# Substitutions in a minibinder against a Lactobacillaceae phospholipid-binding protein

The target is a phospholipid-binding protein from Lactobacillaceae, possibly a single domain of it.

Target sequence: MKITVKLNQGQLPKKYGKFGDAADFKGAYPLRSFPISIYEQPAQTVSFALTLIDPDSIPVAGFSWIHWTAANLPGDLTEIPENSSQKPPFSMIQGKNSTASPYIQEKDPLICQHYVGPTPPQGVHNYELRIYALDQKLALAPGFWMNELLHAMEGHILTHQKIILPYRG

Starting binder: NRRVERKLRESKRLIREGDDYMGALVFIGMLADLMEAAGYSREEIRETLRELLEESEAAPEQNRFTEGVKKFIRKLMEQFR

Predicted starting complex, target first:
Amino acid sequence: MKITVKLNQGQLPKKYGKFGDAADFKGAYPLRSFPISIYEQPAQTVSFALTLIDPDSIPVAGFSWIHWTAANLPGDLTEIPENSSQKPPFSMIQGKNSTASPYIQEKDPLICQHYVGPTPPQGVHNYELRIYALDQKLALAPGFWMNELLHAMEGHILTHQKIILPYRG
Amino acid sequence: NRRVERKLRESKRLIREGDDYMGALVFIGMLADLMEAAGYSREEIRETLRELLEESEAAPEQNRFTEGVKKFIRKLMEQFR
Repeated sequence: MKITVKLNQGQLPKKYGKFGDAADFKGAYPLRSFPISIYEQPAQTVSFALTLIDPDSIPVAGFSWIHWTAANLPGDLTEIPENSSQKPPFSMIQGKNSTASPYIQEKDPLICQHYVGPTPPQGVHNYELRIYALDQKLALAPGFWMNELLHAMEGHILTHQKIILPYRG
Repeated sequence: NRRVERKLRESKRLIREGDDYMGALVFIGMLADLMEAAGYSREEIRETLRELLEESEAAPEQNRFTEGVKKFIRKLMEQFR
């Protein structure tokens, strides 16, 4: 299985984060998800799941930041279009991101249960996108936490692919 | 309380620098939780949050992120009413 995201000079385009258009923000949160291309998934793939995390947030926040989680995407997808988090063109369930943490307590599901884009300080953070091809749909409710996703996937992962998406703050 | 004082100083620094939105929110939220766990009264916690609100209002640049920080501080102040 291969996964691609279009990069501008090796960087995730500015529009998907901190330097995006004002129309793509809700409050201080950039909400426009980037497009993802999927190739050569196993023939028995029933669904996809994804995680987007920032491990480079550990020195600045104390933990990896969860930017997006989703599950039960159709197993025949070749494209996850731009802004699929806010405007899904197919059925999927989306999990909580780190804005729902006990410290921040964001309650608006359009923010805390969707893609929230990079807002790193000065420098480059390396965001980890992982796509999982699964042999079944998962029994998860919308608003799941990432640990629930990881547990539900146990024994059902056909393959997975990680890509690194640098974003300059 | 030295831990509270340190967290307050770091929260003010993040507010003044203005380049680490999510870090600022986490530190402000941790400060409020730390003060509550350390036995500070709700009024004392609200007063500390007002100090941070004033720091954000005085920040040299005002943009969507400073507005987000102020909104978050006001939300926390309501929780400790």

All structures and binding effects described here are computed; none has been measured.

## M22->Y and Q79->H

When you put M22->Y and Q79->H into the starting binder, predicted affinity falls sharply. Binder M22, on helix 2, lies against target Y29, W65 and H67, while Q79, on helix 4, hydrogen-bonds to target Q105. The variant has no reliable pose. A rigid tyrosine may fit poorly where methionine could bend, but either substitution could be responsible.

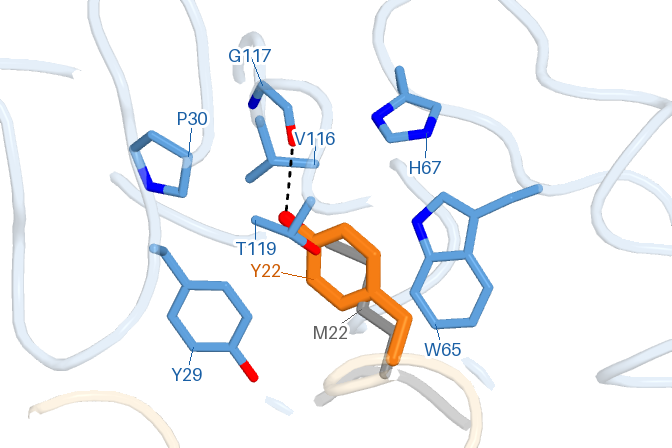
M22->Y near target Y29, W65 and H67, with the old side chain gray, the new one orange and target residues blue. In every panel, a dashed line is a polar contact in that particular model; the text counts only contacts that most of the models share.

## R64->S

Relative to the current lead, still the starting design, R64->S makes the modelled interaction much weaker. Binder R64, on helix 4, rests against target F25, and with serine the binder cannot be placed with confidence. Serine is probably too short to cover that ring.

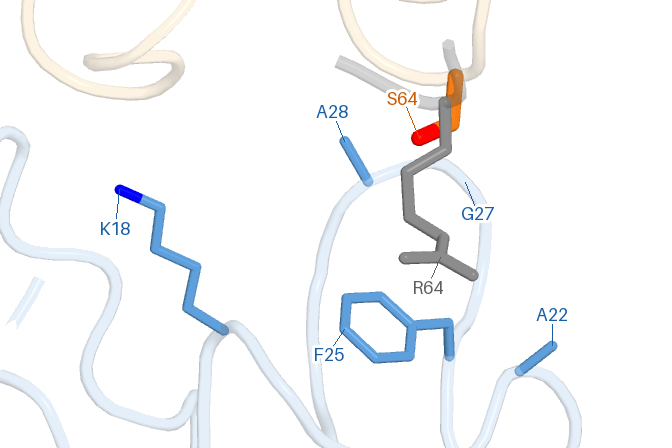
R64->S beside target A22, F25, G27 and A28.

## E10->K, M22->E and L76->K

The predicted effect of E10->K, M22->E and L76->K is favorable, and this variant becomes the current lead. Binder E22 gives up methionine's packing with target Y29 and H67, but stays against W65 and hydrogen-bonds to both W65 and T119. Binder position 10, on helix 1, has no persistent contact before or after, and position 76, on helix 4, only grazes the target.

Elsewhere, binder F65 reaches target T119, while binder V26 and K75 lose their contacts with target I104. The glutamate's hydrogen bonds are a plausible source of the gain, although this variant cannot separate the three substitutions.

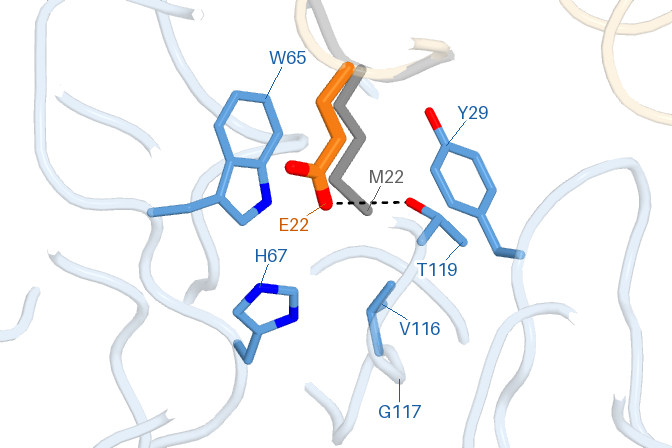
M22->E among target Y29, W65, H67 and T119.

## V26->Y

With V26->Y, the predicted interface is worse than that of the current lead. Binder V26, on helix 2, sits against target F63 and W65. Tyrosine keeps both and adds A61 and Y103, while binder F27 and D33 settle against target V60 and Y103, respectively. These added contacts do not explain the loss, though the ring may crowd a space suited to valine.

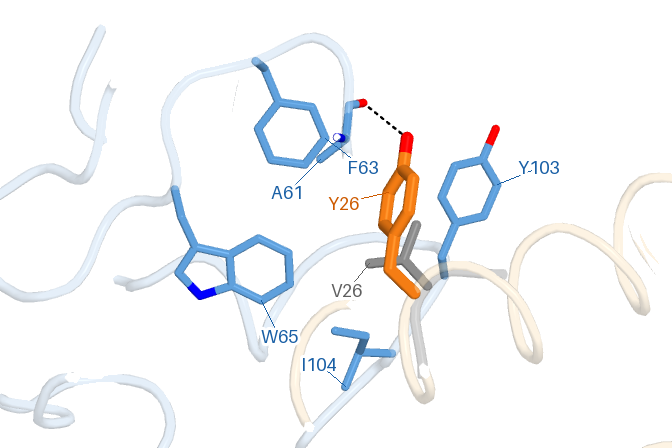
V26->Y with target A61, F63, W65 and Y103.

## D19->S, Y21->L and I73->A

Put D19->S, Y21->L and I73->A into the binder, and expected affinity drops steeply. In the lead, binder loop residue D19 touches target P121, and Y21, on helix 2, covers target A28 and Y29. Binder I73, on helix 4, makes no lasting target contact. No dependable pose emerges, so lost aromatic packing and a loosened binder fold are only guesses at the cause.

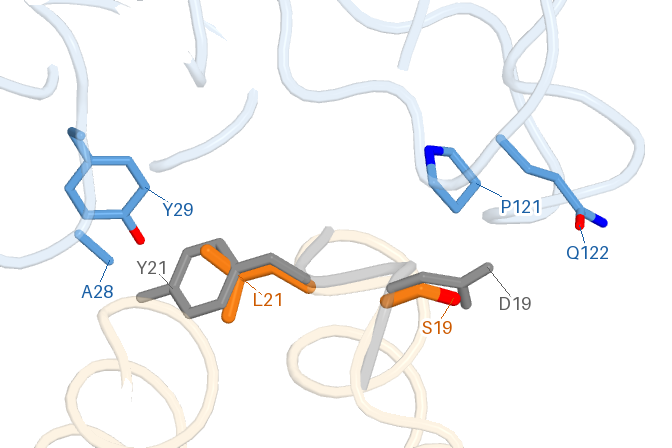
D19->S and Y21->L near target A28, Y29, P121 and Q122.

## M30->L, F72->W and K75->R

Compared with the current lead, M30->L, F72->W and K75->R make the computed interaction far weaker. Binder M30, on helix 2, meets target Y103. On helix 4, F72 meets target I104, and K75 hydrogen-bonds to the backbone of target Q105. Each substitution preserves chemical class, yet the variant docks unconvincingly, which suggests that side-chain shape matters somewhere along this target loop.

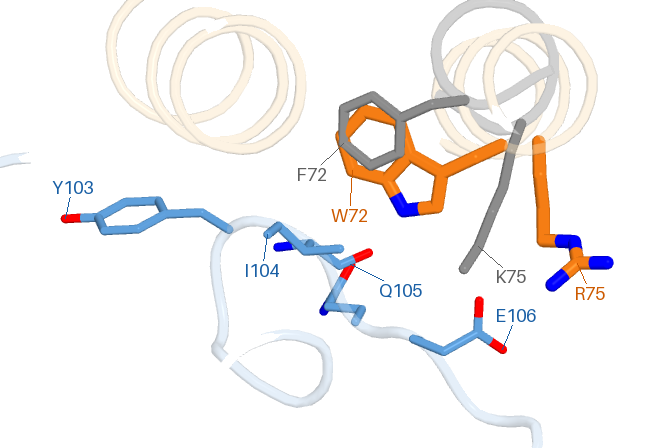
K75->R and F72->W, laid onto the earlier design's pose, beside target Y103, I104 and Q105.

## K75->A and K76->M

The modelled effect of K75->A with K76->M is strongly detrimental. Alanine cannot supply the lysine's hydrogen bond to the backbone of target Q105, and methionine replaces a lysine that only brushes target Y103 and Q105. Losing the bond or the two positive charges could matter, but there is no trustworthy pose to inspect.

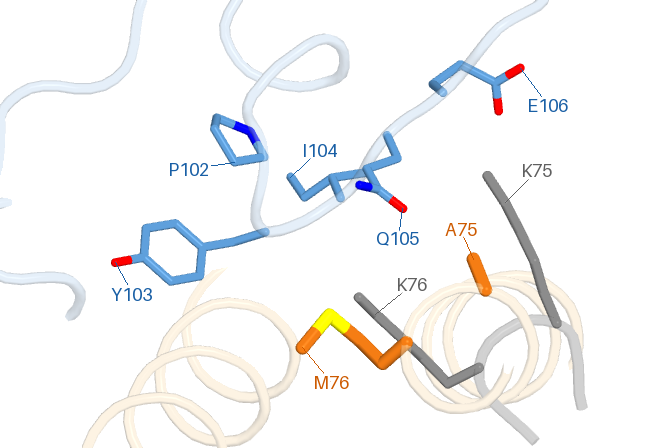
K75->A and K76->M near target Y103, Q105 and E106.

## D20->L, G68->M and K75->Y

The interface with D20->L, G68->M and K75->Y is predicted to be much worse than the current lead's. Binder D20, in the loop before helix 2, leans on target P121, and G68, on helix 4, just reaches target A28. Methionine may not fit where glycine was, and tyrosine may miss the lysine's bond to target Q105. The variant's placement is too uncertain to check either idea.

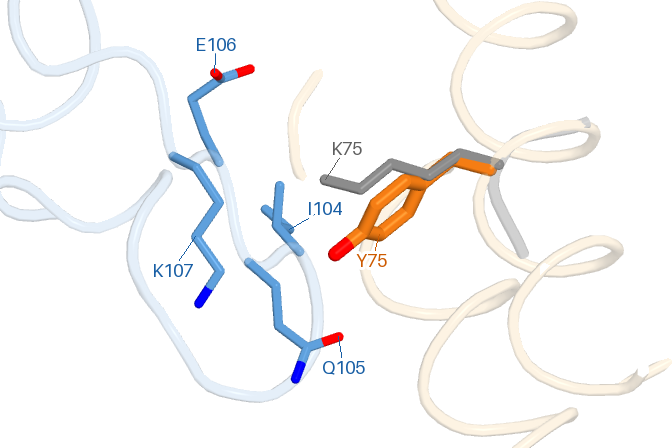
K75->Y, superimposed on the earlier design's pose, with target I104, Q105, E106 and K107.

## R64->V, F65->W and K75->W

When R64->V, F65->W and K75->W go in together, predicted affinity falls a long way. In the lead, binder R64 lies across target A22, F25 and A28 and hydrogen-bonds to the G27 backbone. Its neighbor F65 fits among target K18, F25, A28 and T119. The variant alters both, along with the lysine bonded to target Q105, and finds no clear binding mode. Shortening R64 was already costly alone and may contribute here.

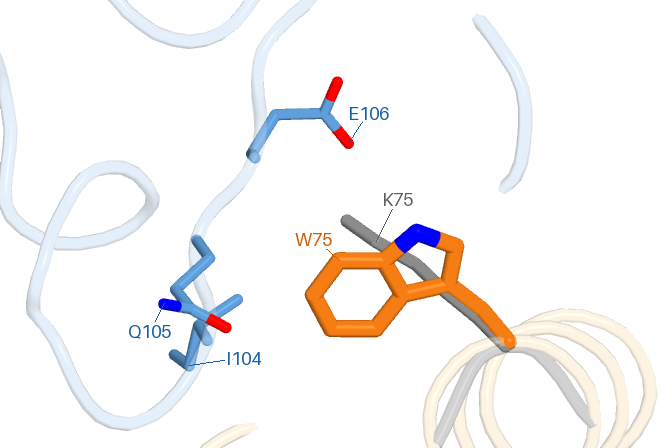
K75->W, placed on the earlier design's pose, next to target I104, Q105 and E106.

## F27->W and M30->A

Relative to the current lead, F27->W and M30->A leave the predicted interaction about as strong, and neither is kept. Binder F27, on helix 2, hardly reaches target V60, whereas tryptophan hydrogen-bonds to its backbone. Binder A30 still touches target Y103, as methionine did. Binder V26 gains target A61, and R64 loses its bond to target G27. Gains and losses may cancel, or each may be small.

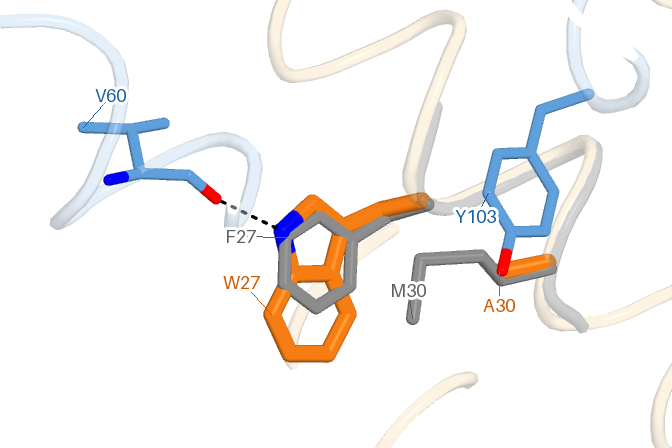
M30->A and F27->W with target V60 and Y103.

## V26->L

The effect of V26->L on computed binding is unfavorable. Leucine retains target F63 and reaches A61 and Y103, but lets go of W65. Binder K76 gains a hydrogen bond to target Q105, while binder R64 loses target G27 and binder F65 loses target K18 and F25. As with tyrosine, extra bulk here seems to disturb how the binder sits.

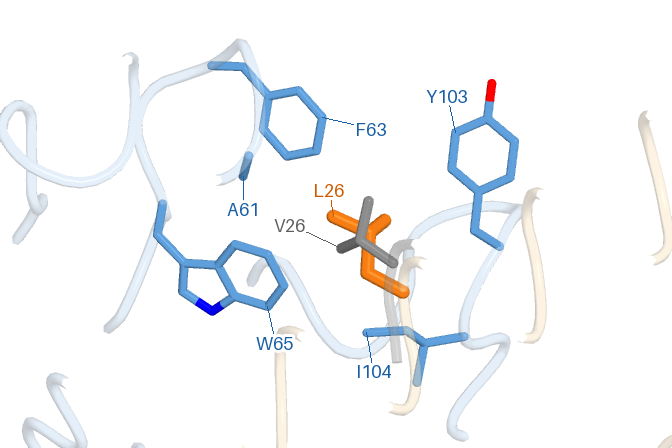
V26->L among target A61, F63, W65 and Y103.

## V26->M and R64->V

For V26->M with R64->V, the expected interface is far poorer than the current lead's. The variant enlarges the valine facing target F63 and W65, shortens the arginine spanning target A22, F25 and A28, and has no well-defined pose. Both kinds of change were unfavorable singly with other side chains, so both may contribute.

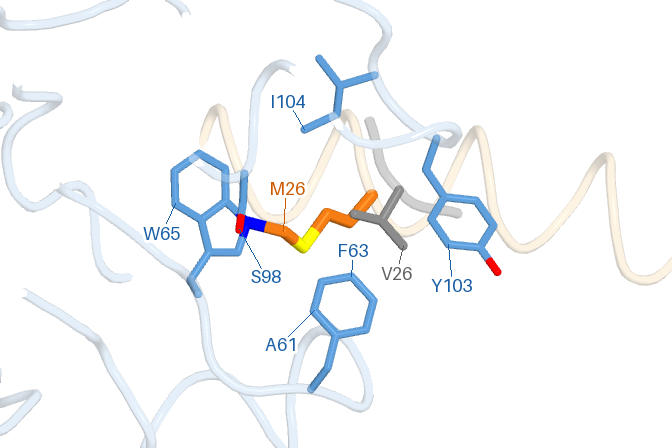
V26->M near target F63, W65, Y103 and I104.

## D20->I and F65->W

Introduce D20->I and F65->W, and modelled affinity drops heavily. The original residues touch target P121 and the patch around target F25, respectively; their replacements cannot be positioned reliably. Tryptophan may be too large for the phenylalanine's site, or the binder loop may need its aspartate, but neither substitution is tested alone.

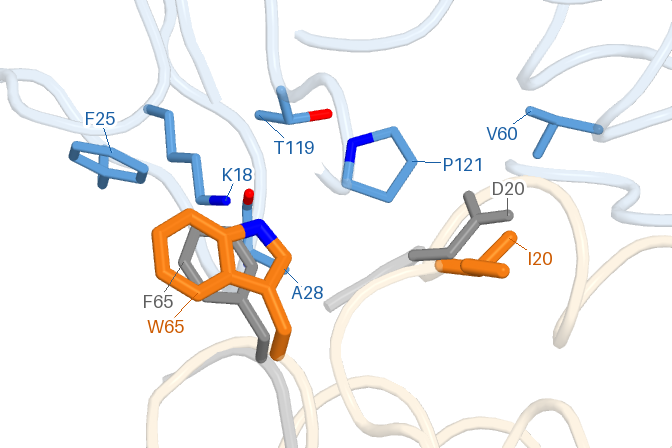
F65->W and D20->I with target K18, F25, A28, T119 and P121.

## E22->T

Against the current lead, E22->T makes the predicted interaction weaker. Threonine still touches target W65, but the hydrogen bonds to W65 and T119 disappear, with no contact changes elsewhere. Polarity alone appears insufficient: the side chain probably needs glutamate's reach to bring acceptors to the indole NH and the threonine hydroxyl of the target.

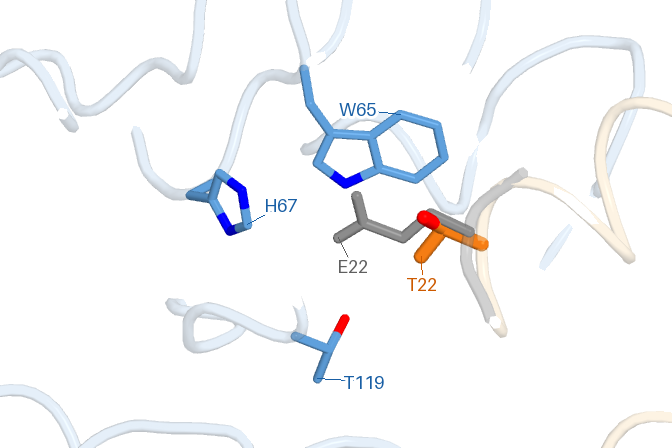
E22->T beside target W65, H67 and T119.

## D19->L and D20->A

The computed effect of D19->L and D20->A on binding is detrimental. Both new residues still lie against target P121. Binder V26 regains target I104, while binder K75 loses its bond to the backbone of target Q105. The local contacts do not explain the decline; the aspartates may help shape the binder loop or complement the charge of nearby target K18.

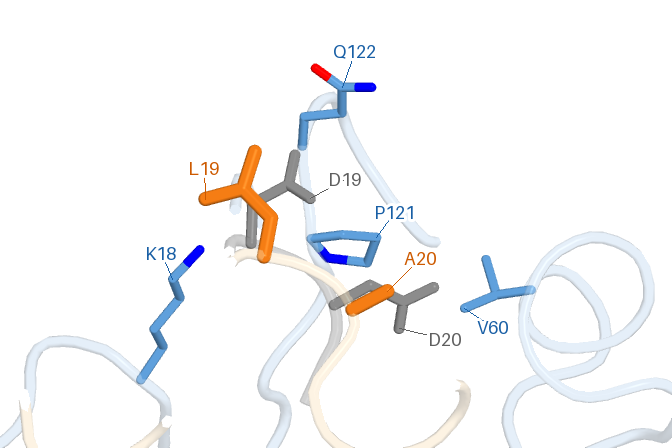
D19->L and D20->A near target K18, P121 and Q122.

## D33->Q

With D33->Q, the predicted interface is better than that of the current lead, and the substitution is carried forward. Binder D33, on helix 2, only skims target P102 and Y103. Glutamine hydrogen-bonds to the P102 backbone and rests against Y103, and binder K76 picks up a bond to target Q105. The likely reason is that glutamine is longer and can donate to a backbone carbonyl, which a charged aspartate cannot.

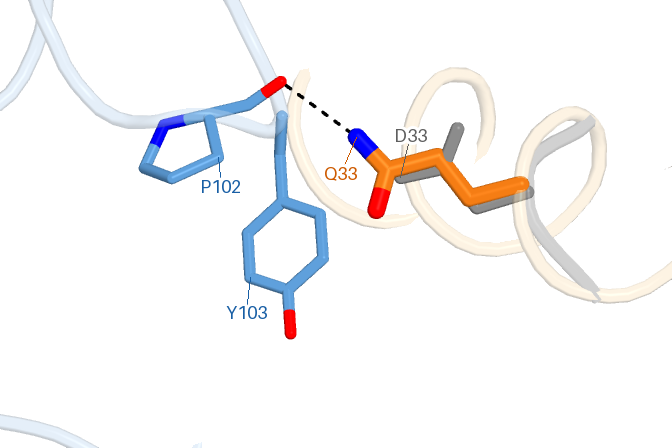
D33->Q with target P102 and Y103.

## F27->N and S56->A

When you add F27->N and S56->A, predicted affinity rises, and both are kept. Where phenylalanine made only glancing contact, binder N27 hydrogen-bonds to the backbone of target V60. Binder K10 now bonds to that backbone too, L14 settles against the same valine, and the binder's D19 backbone bonds to target K18.

Tryptophan at position 27 also bonded to target V60, without a net gain in its variant, so asparagine's smaller size may be what lets helix 1 approach. Binder position 56, on helix 3, has no stable target contact either way, but alanine could help by favoring the helix, so the credit remains shared.

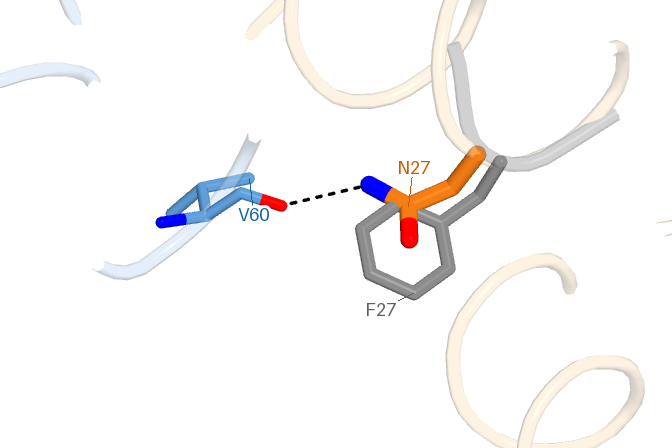
F27->N next to target V60.

## The final design

The last variant is the best overall and is predicted to bind far better than the start. It carries E10->K, M22->E, F27->N, D33->Q, S56->A and L76->K.

Final binder: NRRVERKLRKSKRLIREGDDYEGALVNIGMLAQLMEAAGYSREEIRETLRELLEEAEAAPEQNRFTEGVKKFIRKKMEQFR

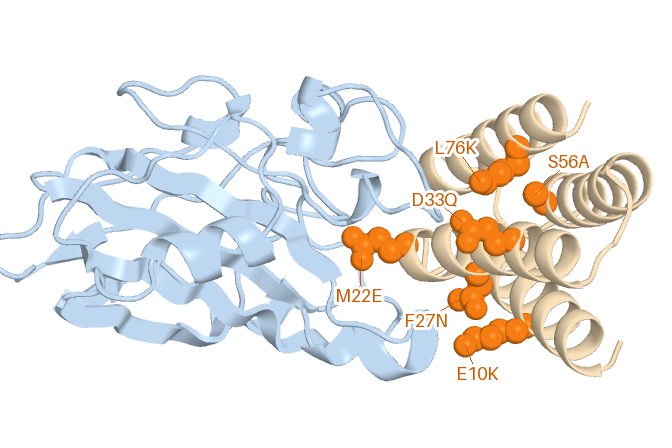
The whole final complex, with the target pale blue, the binder pale orange and side chains that differ from the start as orange spheres.

## What this target wants from a binder

The predictions favor a helix 2 that combines compact packing with polar groups of suitable reach. Binder position 22 does best with glutamate, bonded to target W65 and T119, despite the nearby negative charge of target D54. Position 26 prefers a small valine against target F63 and W65. The target's loops offer backbone hydrogen bonds, at P102 for binder Q33 and at V60 for binder N27 and K10, although of these only Q33 is tested alone.

Around this center, the models favor a long arginine at binder position 64 over target F25. They also support keeping the binder's aromatic Y21, F65 and F72 and its loop aspartates D19 and D20, on evidence from combined substitutions. Binder L25 and M30 cover target I104 and Y103. The case for binder K75 is less certain: every variant replacing it fares much worse, but all carry other changes, and its hydrogen bond is absent from the final interface.

The predictions disfavor enlarging binder position 26, shortening 22 or 64, and making the loop aspartates hydrophobic. Tryptophan at 65 or 72 is also suspect. Touching more of this target does not by itself improve predicted binding; the favored variants all add hydrogen bonds with modestly sized side chains.